The starting design was a 119-residue nanobody directed at a DUF4357 domain-containing protein from Bacillota, and it had no well-defined position on that target. Nothing was tested at the bench: all structures and effects on binding were predicted by a model.

Target sequence: MLLFMKRKSRKSGQVIEASCKRTNEGFVVLQGSHIETIDSESIPPGIKERRQRAKIDENGILQENILFRSPSYAAAFVIGGHVNGLVEWKTKDGVSLKEIENSEEN

Starting nanobody: QVKLQESGGGLVQPGGSLRLSCASSVPLSRLLSMGWYRQAPGKQRELVAGIVAEGKTIYADSVKGRFTISRDDAKNTVFLQMNSLTTEDTAVYYCNADVIVRGEEYYYWGQGTQVTVSS

The predicted pose of the binder on its target:
Amino acid sequence: MLLFMKRKSRKSGQVIEASCKRTNEGFVVLQGSHIETIDSESIPPGIKERRQRAKIDENGILQENILFRSPSYAAAFVIGGHVNGLVEWKTKDGVSLKEIENSEEN
Amino acid sequence: QVKLQESGGGLVQPGGSLRLSCASSVPLSRLLSMGWYRQAPGKQRELVAGIVAEGKTIYADSVKGRFTISRDDAKNTVFLQMNSLTTEDTAVYYCNADVIVRGEEYYYWGQGTQVTVSS
């Protein structure tokens, strides 16, 4: 399942997009995703460490696929701060992961 | 639930040292990471130091070389050794633990311990 985050970059002010693939093993943030390069002050330590060693080019474009165990960790990696990934990750049609998981349980 | 209890705060002179402790209600091996954050009056809470599951440490630039985070797995406790303190280090210091439950990330916070560096 392919999911997207769109946000206004804190650095450039332009709308940037990241994508991830939901798999049985977790959430894969895809190469080509635009990663916010400015950390929030309250960034989780594990996310800060992962962002420091990730392959991100000078334009903020991710150069590798990265697997995360949770949608919130995947979203936090993209934005450099604490977020709720169930709300932030959405399908192409704008359906949130939270809405998808609720319908899959019913 | 993870419960965290900070201790070791207090009043110290500039140039002095303090050691903060954070006791966890669960084994540290159950956590993805633990960290120390601080919040000074009128400022946002900021990451000071963190330790991830494999033992790697992360520090804010403002504390590198002065602060050391460490863990004692047998005591379920994480420490922050703070040396060469300045008035800019005055804040409430919070312990935080990060865990994944059912694919969701949860953060647990202690109640905080006051550190005051007086000059």

Residues are numbered sequentially along each chain, not by an antibody scheme. Each variant was made from, and compared with, the best design up to that point, called the parent sequence.

The first substitution was Ser33 to Lys in the binder's CDR1, where no contacts could be assigned to the serine. Next to the parent sequence, this variant was predicted to bind the target less well. It also lacked a reliable pose, leaving no structural explanation, and Ser33 stayed.

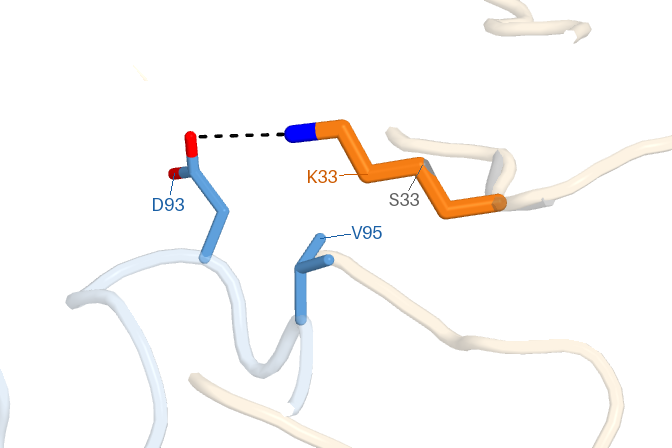
Ser33 to Lys near target Asp93 and Val95, with the old binder laid onto the new pose and, as in every close-up, the old side chain gray, the new one orange and target residues blue. The close-ups each come from a single predicted structure, whose polar contacts are dashed; the description keeps to bonds found in a majority of the models.

Glu104 in CDR3, likewise without assignable contacts, was changed to Arg. Here the substitution raised predicted binding greatly. The nanobody now took a defined pose, with Arg104 lying against target Leu86 and forming a salt bridge with target Glu101. Arginine probably suited the spot because its long stem can cover a hydrophobic residue while its tip meets an acid that glutamate would repel. This variant became the parent sequence.

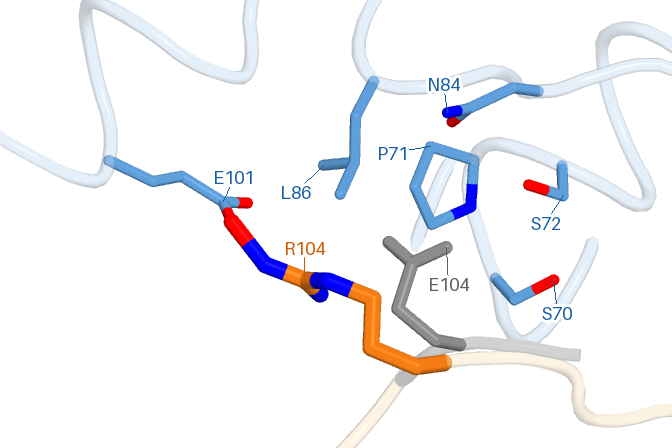
Glu104 to Arg, with target Ser70, Pro71, Ser72, Asn84, Leu86 and Glu101.

Val52 in CDR2, which grazed the target's helical Pro45, Gly46 and Glu49, was replaced by Thr. Set against the parent sequence, the variant was a roughly equivalent binder in the model. Threonine kept only a light touch on Gly46. Its shape is close to valine's, which may explain the tolerance, and it was not adopted.

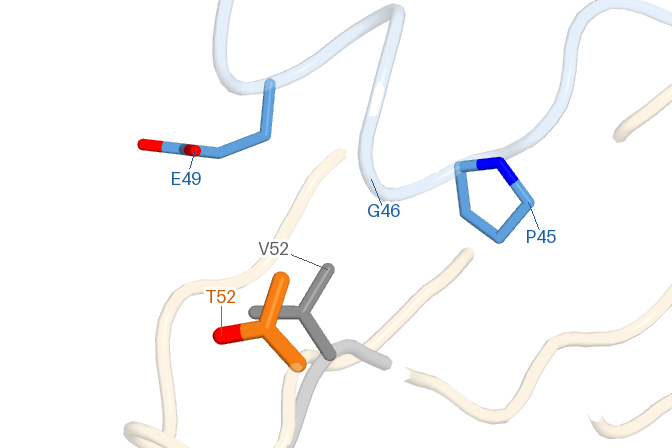
Val52 to Thr, with target Pro45, Gly46 and Glu49.

Ile100 in CDR3 rested on the target's loop residue Arg69 and was changed to Gly. When this was introduced, predicted binding declined steeply. Glycine made no lasting contact, although binder Tyr37 gained packing on target His82. Removing the side chain probably cost both nonpolar contact with Arg69 and stiffness in CDR3, and Ile100 was kept.

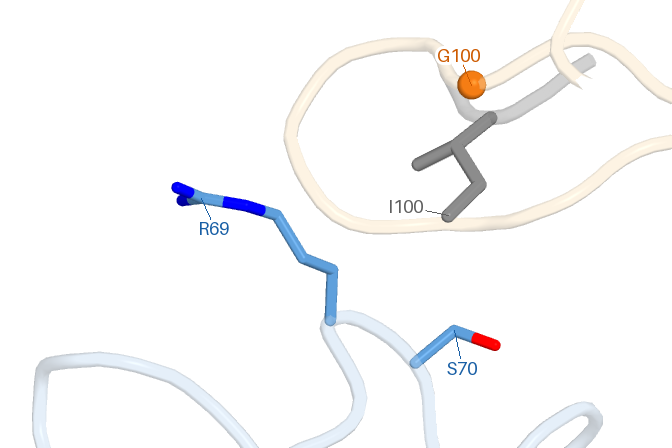
Ile100 to Gly, with target Arg69 and Ser70.

Val52, lightly touching target Pro45, Gly46 and Glu49, was next changed to Tyr. Introduced into this binder, the substitution was a major setback for computed binding. The pose became uncertain, plausibly because an aromatic ring could not fit so near the helix. Valine remained.

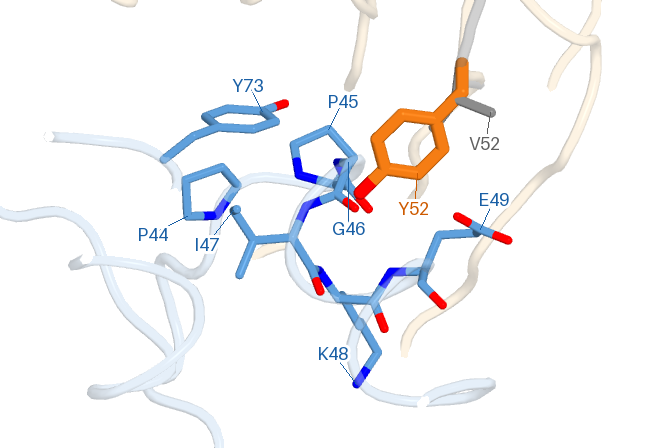
Val52 to Tyr, with the variant laid onto the earlier pose beside target Pro44 through Glu49 and Tyr73.

Gly35 in CDR1, just within reach of target Pro45, was replaced by Phe. The mutant was expected to bind much less avidly than the parent sequence. No dependable pose was found, suggesting that the ring took up room the proline needed, and the glycine was retained.

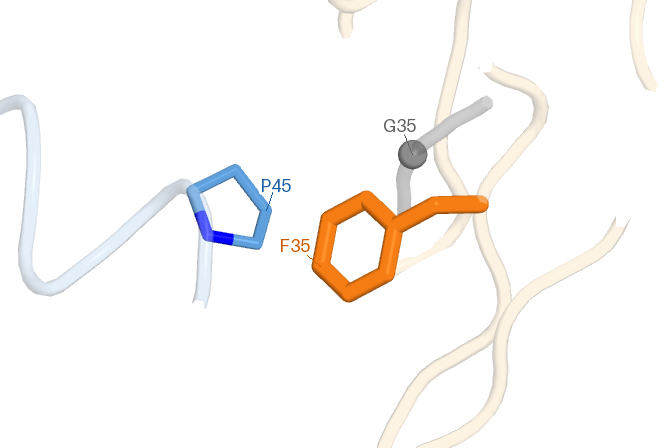
Gly35 to Phe, with target Pro45.

Glu105 in CDR3 was changed to Arg. The glutamate had hydrogen-bonded to target Ser70 and the backbone of Tyr73, and had packed against Ser72 and Tyr73. Next to the parent sequence, the variant was predicted to bind far worse, and its placement was no longer clear. A carboxylate accepts hydrogen bonds from hydroxyls and backbone amides at the start of a helix, a role that the longer, positive arginine presumably could not fill. Glu105 stayed.

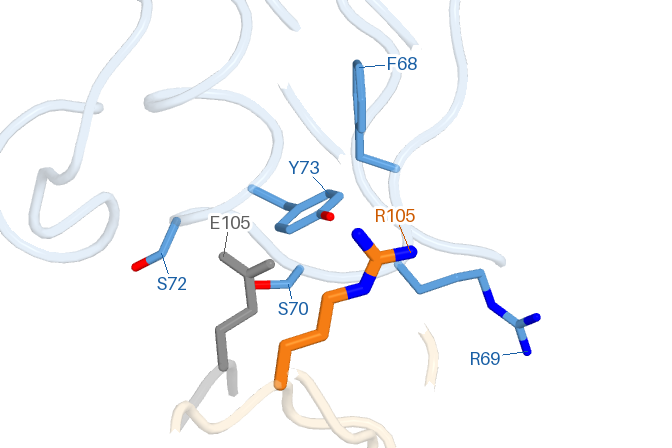
Glu105 to Arg, with target Phe68, Arg69, Ser70, Ser72 and Tyr73.

Gly103 in CDR3, which brushed target Arg69, Ser70 and Pro71, was changed to Asn. Here modelled binding held about steady. Asparagine skimmed the same residues and also target Phe27, so the position seemed to have room for a side chain, though this one made no firm contact. It was not carried forward.

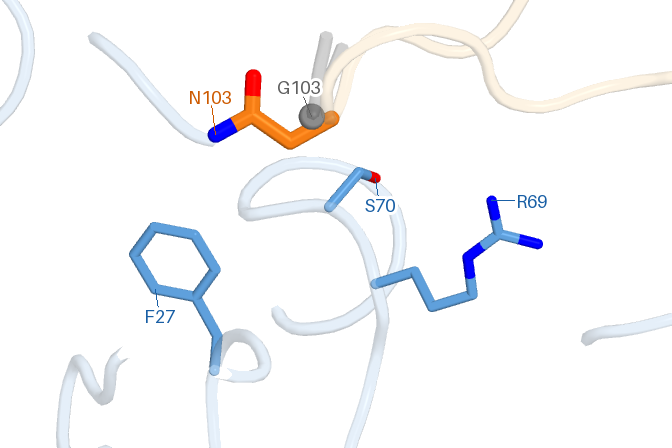
Gly103 to Asn, with target Phe27, Arg69 and Ser70.

Tyr107 in CDR3 lay against target His82 and was replaced by Leu. Set against the parent sequence, the variant was predicted to be a much weaker binder. It had no settled pose. A flat aromatic ring probably covered the histidine better than a shorter, branched side chain could, and the tyrosine was kept.

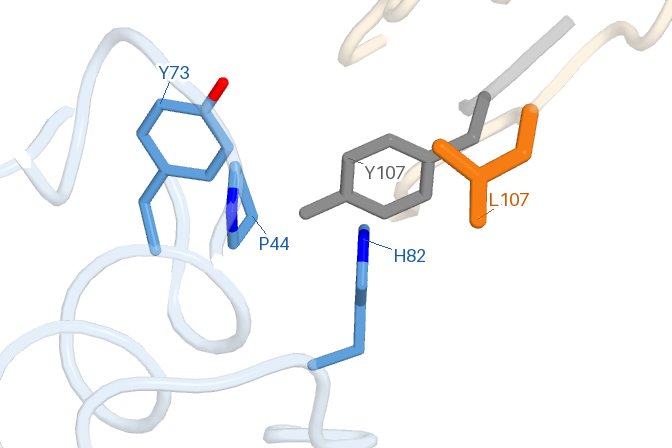
Tyr107 to Leu, with target Pro44, Tyr73 and His82.

Ile58 in CDR2, seated on the target helix at Pro45, Lys48 and Glu49, was changed to Tyr. With this substitution in place, computed binding fell sharply. The model could no longer place the nanobody with confidence, most likely because tyrosine was too bulky for a spot already in close contact. The variant was dropped.

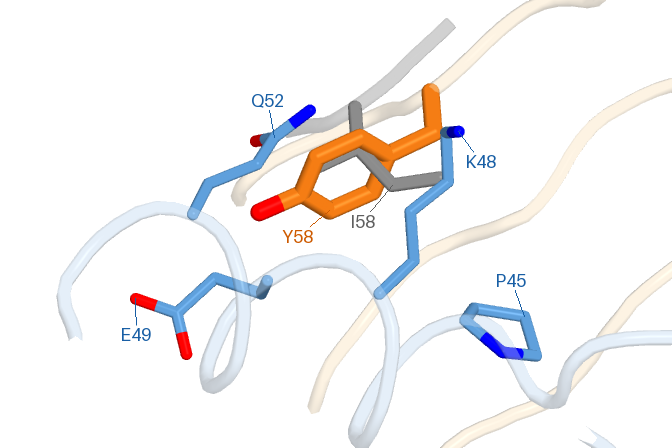
Ile58 to Tyr, with target Pro45, Lys48, Glu49 and Gln52.

Val52, with its slight contacts to target Pro45, Gly46 and Glu49, was then changed to Ile. This was a setback for predicted binding. Isoleucine pressed more firmly on Pro45 and Glu49, so added contact was no guarantee of a gain. Together with the Thr and Tyr results, this suggested a size limit near that of valine, which stayed.

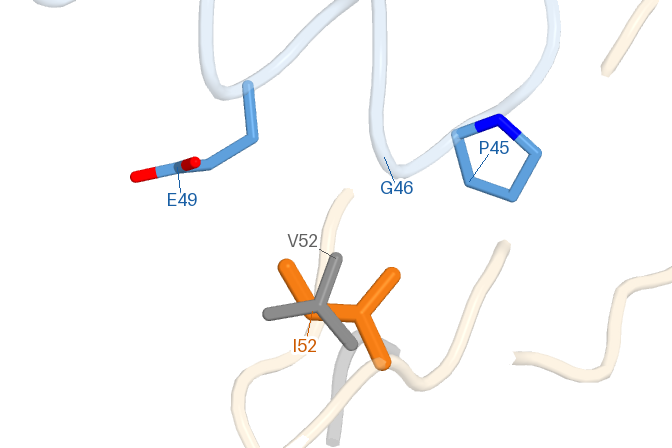
Val52 to Ile, with target Pro45, Gly46 and Glu49.

Arg104, which packed on target Leu86 and paired with target Glu101, was replaced by Tyr. The mutant was expected to bind far less avidly than the parent sequence. As with glutamate at this position, there was no trustworthy pose. Removing the negative charge was apparently not enough, and arginine's reach or positive charge seemed to matter. Arg104 was retained.

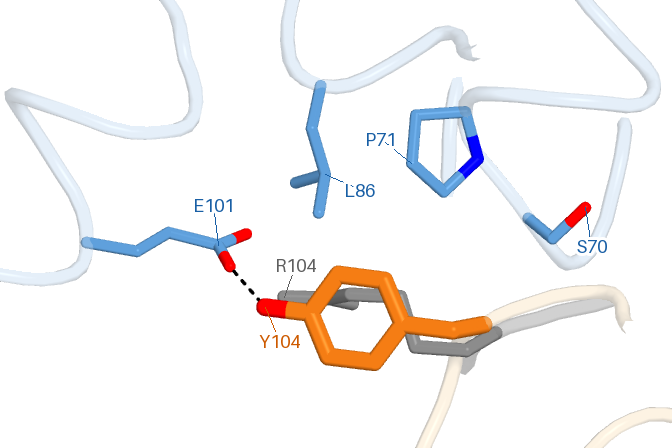
Arg104 to Tyr, with target Ser70, Pro71, Leu86 and Glu101.

Gly103, in glancing contact with target Arg69, Ser70 and Pro71, was changed to Arg. Next to the parent sequence, this variant was predicted to bind better. The new arginine sat near the like charge of target Arg22, and binder Arg104 lost its salt bridge to target Glu101, while binder Ile100 gained packing on target Tyr73. These contacts did not readily explain the gain, though CDR3 may have settled more favorably. The variant became the parent sequence.

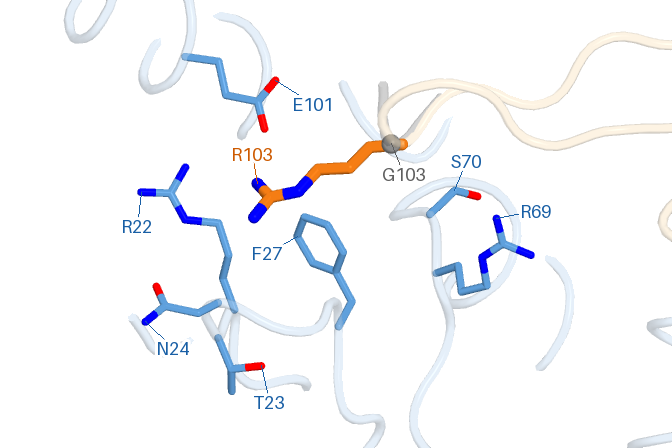
Gly103 to Arg, with target Arg22, Thr23, Asn24, Phe27, Arg69, Ser70 and Glu101.

Ile58, resting on target Pro45, Lys48 and Glu49, was changed to Val. Here the substitution raised modelled binding. Valine kept all of those contacts, although the binder's framework Leu47 no longer packed on target Lys48. Given the result with tyrosine, a smaller side chain probably let CDR2 sit more comfortably against the helix. Val58 joined Arg103 and Arg104 in the parent sequence.

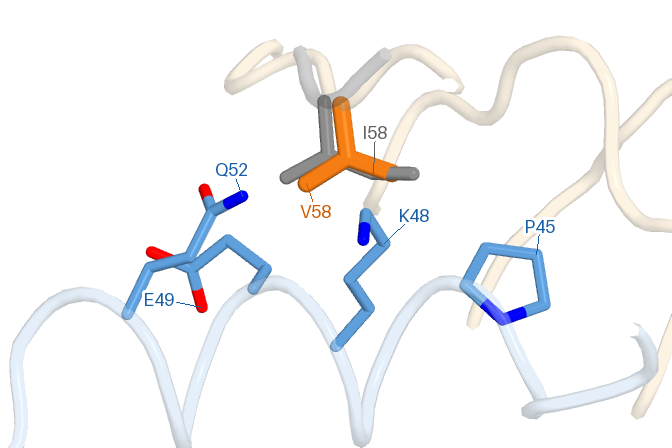
Ile58 to Val, with target Pro45, Lys48, Glu49 and Gln52.

Tyr107, still against target His82, was changed to Leu in this newer background. Set against the parent sequence, the variant was a weaker binder in the model. A pose survived this time, with leucine only grazing His82. Binder Glu105 lost its hydrogen bonds to target Ser70 and Ser72, while binder Asp98 gained packing on target Tyr73 and binder Ile100 on target Ser70. The tyrosine, which was kept, may therefore have helped align the rest of CDR3.

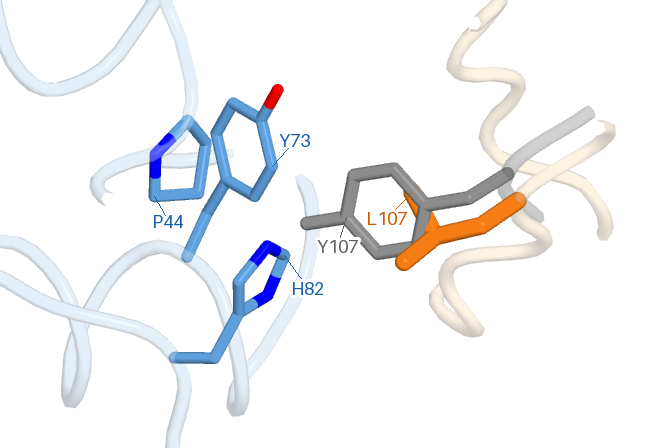
Tyr107 to Leu in the newer background, with target Pro44, Tyr73 and His82.

Gly50 in CDR2, which only just met target Pro45, was replaced by Asn. When this was introduced, predicted binding declined severely. The pose was lost, suggesting that even a modest side chain crowded the proline. Gly50 stayed.

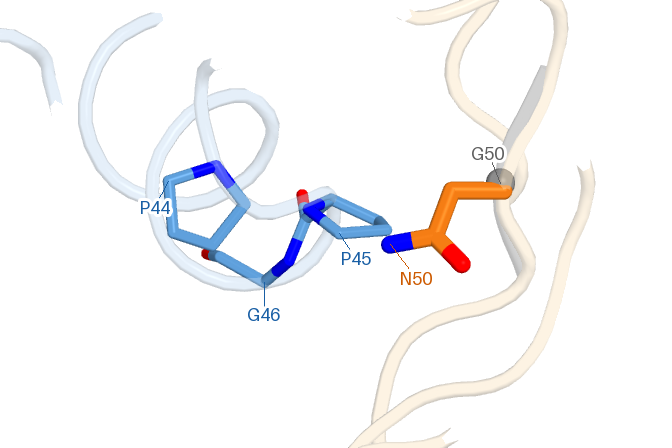
Gly50 to Asn, with the variant laid onto the earlier pose beside target Pro44, Pro45 and Gly46.

Leu32 in CDR1, packed against target Tyr73, was changed to Trp. The substitution was about neutral for computed binding. Tryptophan kept the Tyr73 contact and extended to target Gly46 and Ile47, and binder Tyr37 gained packing on target Pro45. The site evidently had room for a large ring, but the contacts did not show why it brought no benefit. Leucine was retained.

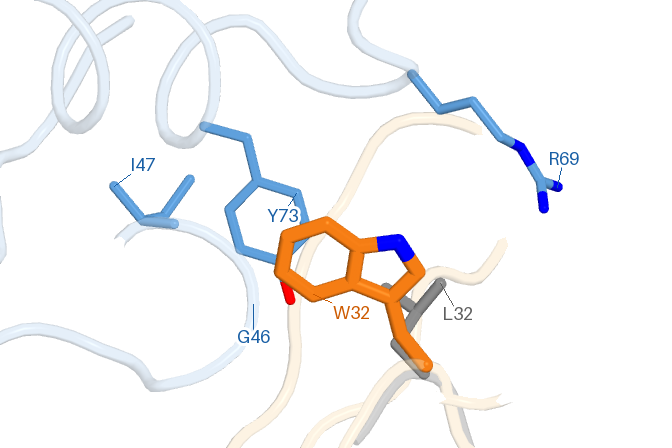
Leu32 to Trp, with target Gly46, Ile47, Arg69 and Tyr73.

Asp98 in CDR3, hydrogen-bonded to target Tyr73, was replaced by Met. The mutant was expected to bind about as avidly as the parent sequence. Methionine packed on Tyr73 instead, and binder Glu105 traded its hydrogen bond to target Ser72 for one to the Tyr73 backbone. Binder Tyr37 and Ile100 gained packing on target Pro45 and Ser70, respectively. These gains perhaps offset the lost hydrogen bonds, and Asp98 stayed.

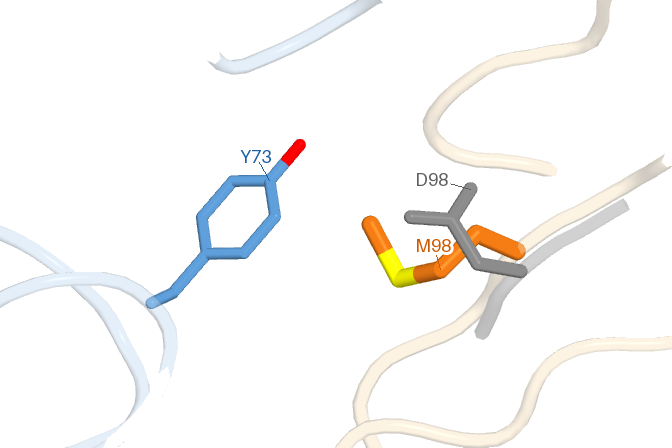
Asp98 to Met, with target Tyr73.

The best design overall carried Ile58 to Val, Gly103 to Arg and Glu104 to Arg. It had a confidently modelled interface and was predicted to bind far better than the starting nanobody.

Final nanobody: QVKLQESGGGLVQPGGSLRLSCASSVPLSRLLSMGWYRQAPGKQRELVAGIVAEGKTVYADSVKGRFTISRDDAKNTVFLQMNSLTTEDTAVYYCNADVIVRRREYYYWGQGTQVTVSS

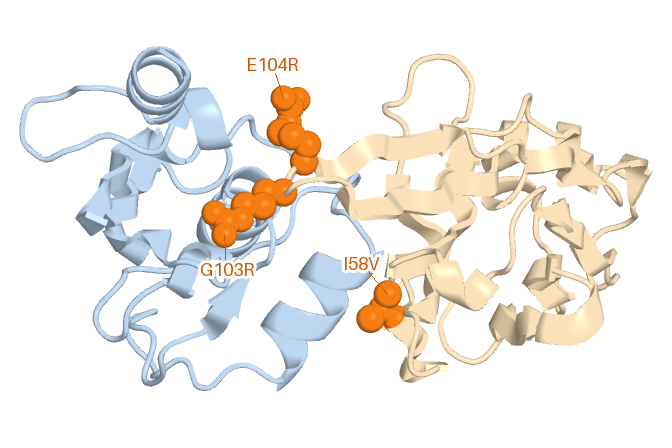
The whole final complex, with the target pale blue, the binder pale orange and side chains that differ from the start as orange spheres.

The predictions favored a binder that gripped two patches of this target. On the patch spanning Arg69 to Tyr73, His82 and Leu86, they favored a CDR3 with a hydrogen-bond acceptor at 105 for target Ser70 and Ser72, a hydrophobic side chain at 100 for Arg69 and Tyr73, and an aromatic ring at 107 for His82. Arginine was preferred at binder position 104, over target Leu86, although its salt bridge proved dispensable, and at 103, for unclear reasons. Binder positions 32 and 98, both against target Tyr73, were more forgiving.

At the target helix bearing Pro45, Lys48 and Glu49, the predictions favored small residues: glycine at binder positions 35 and 50, valine or threonine at 52, and valine at 58. Binder Lys56 formed a salt bridge with target Glu49, and framework Tyr37, Glu46 and Leu47 held the target's Glu41 to Ile43 loop, partly through backbone hydrogen bonds, though none of these was varied. The changes to avoid, by these predictions, were added bulk facing Pro45, a positive charge at 105, glutamate or tyrosine at 104, and smaller side chains at 100 or 107.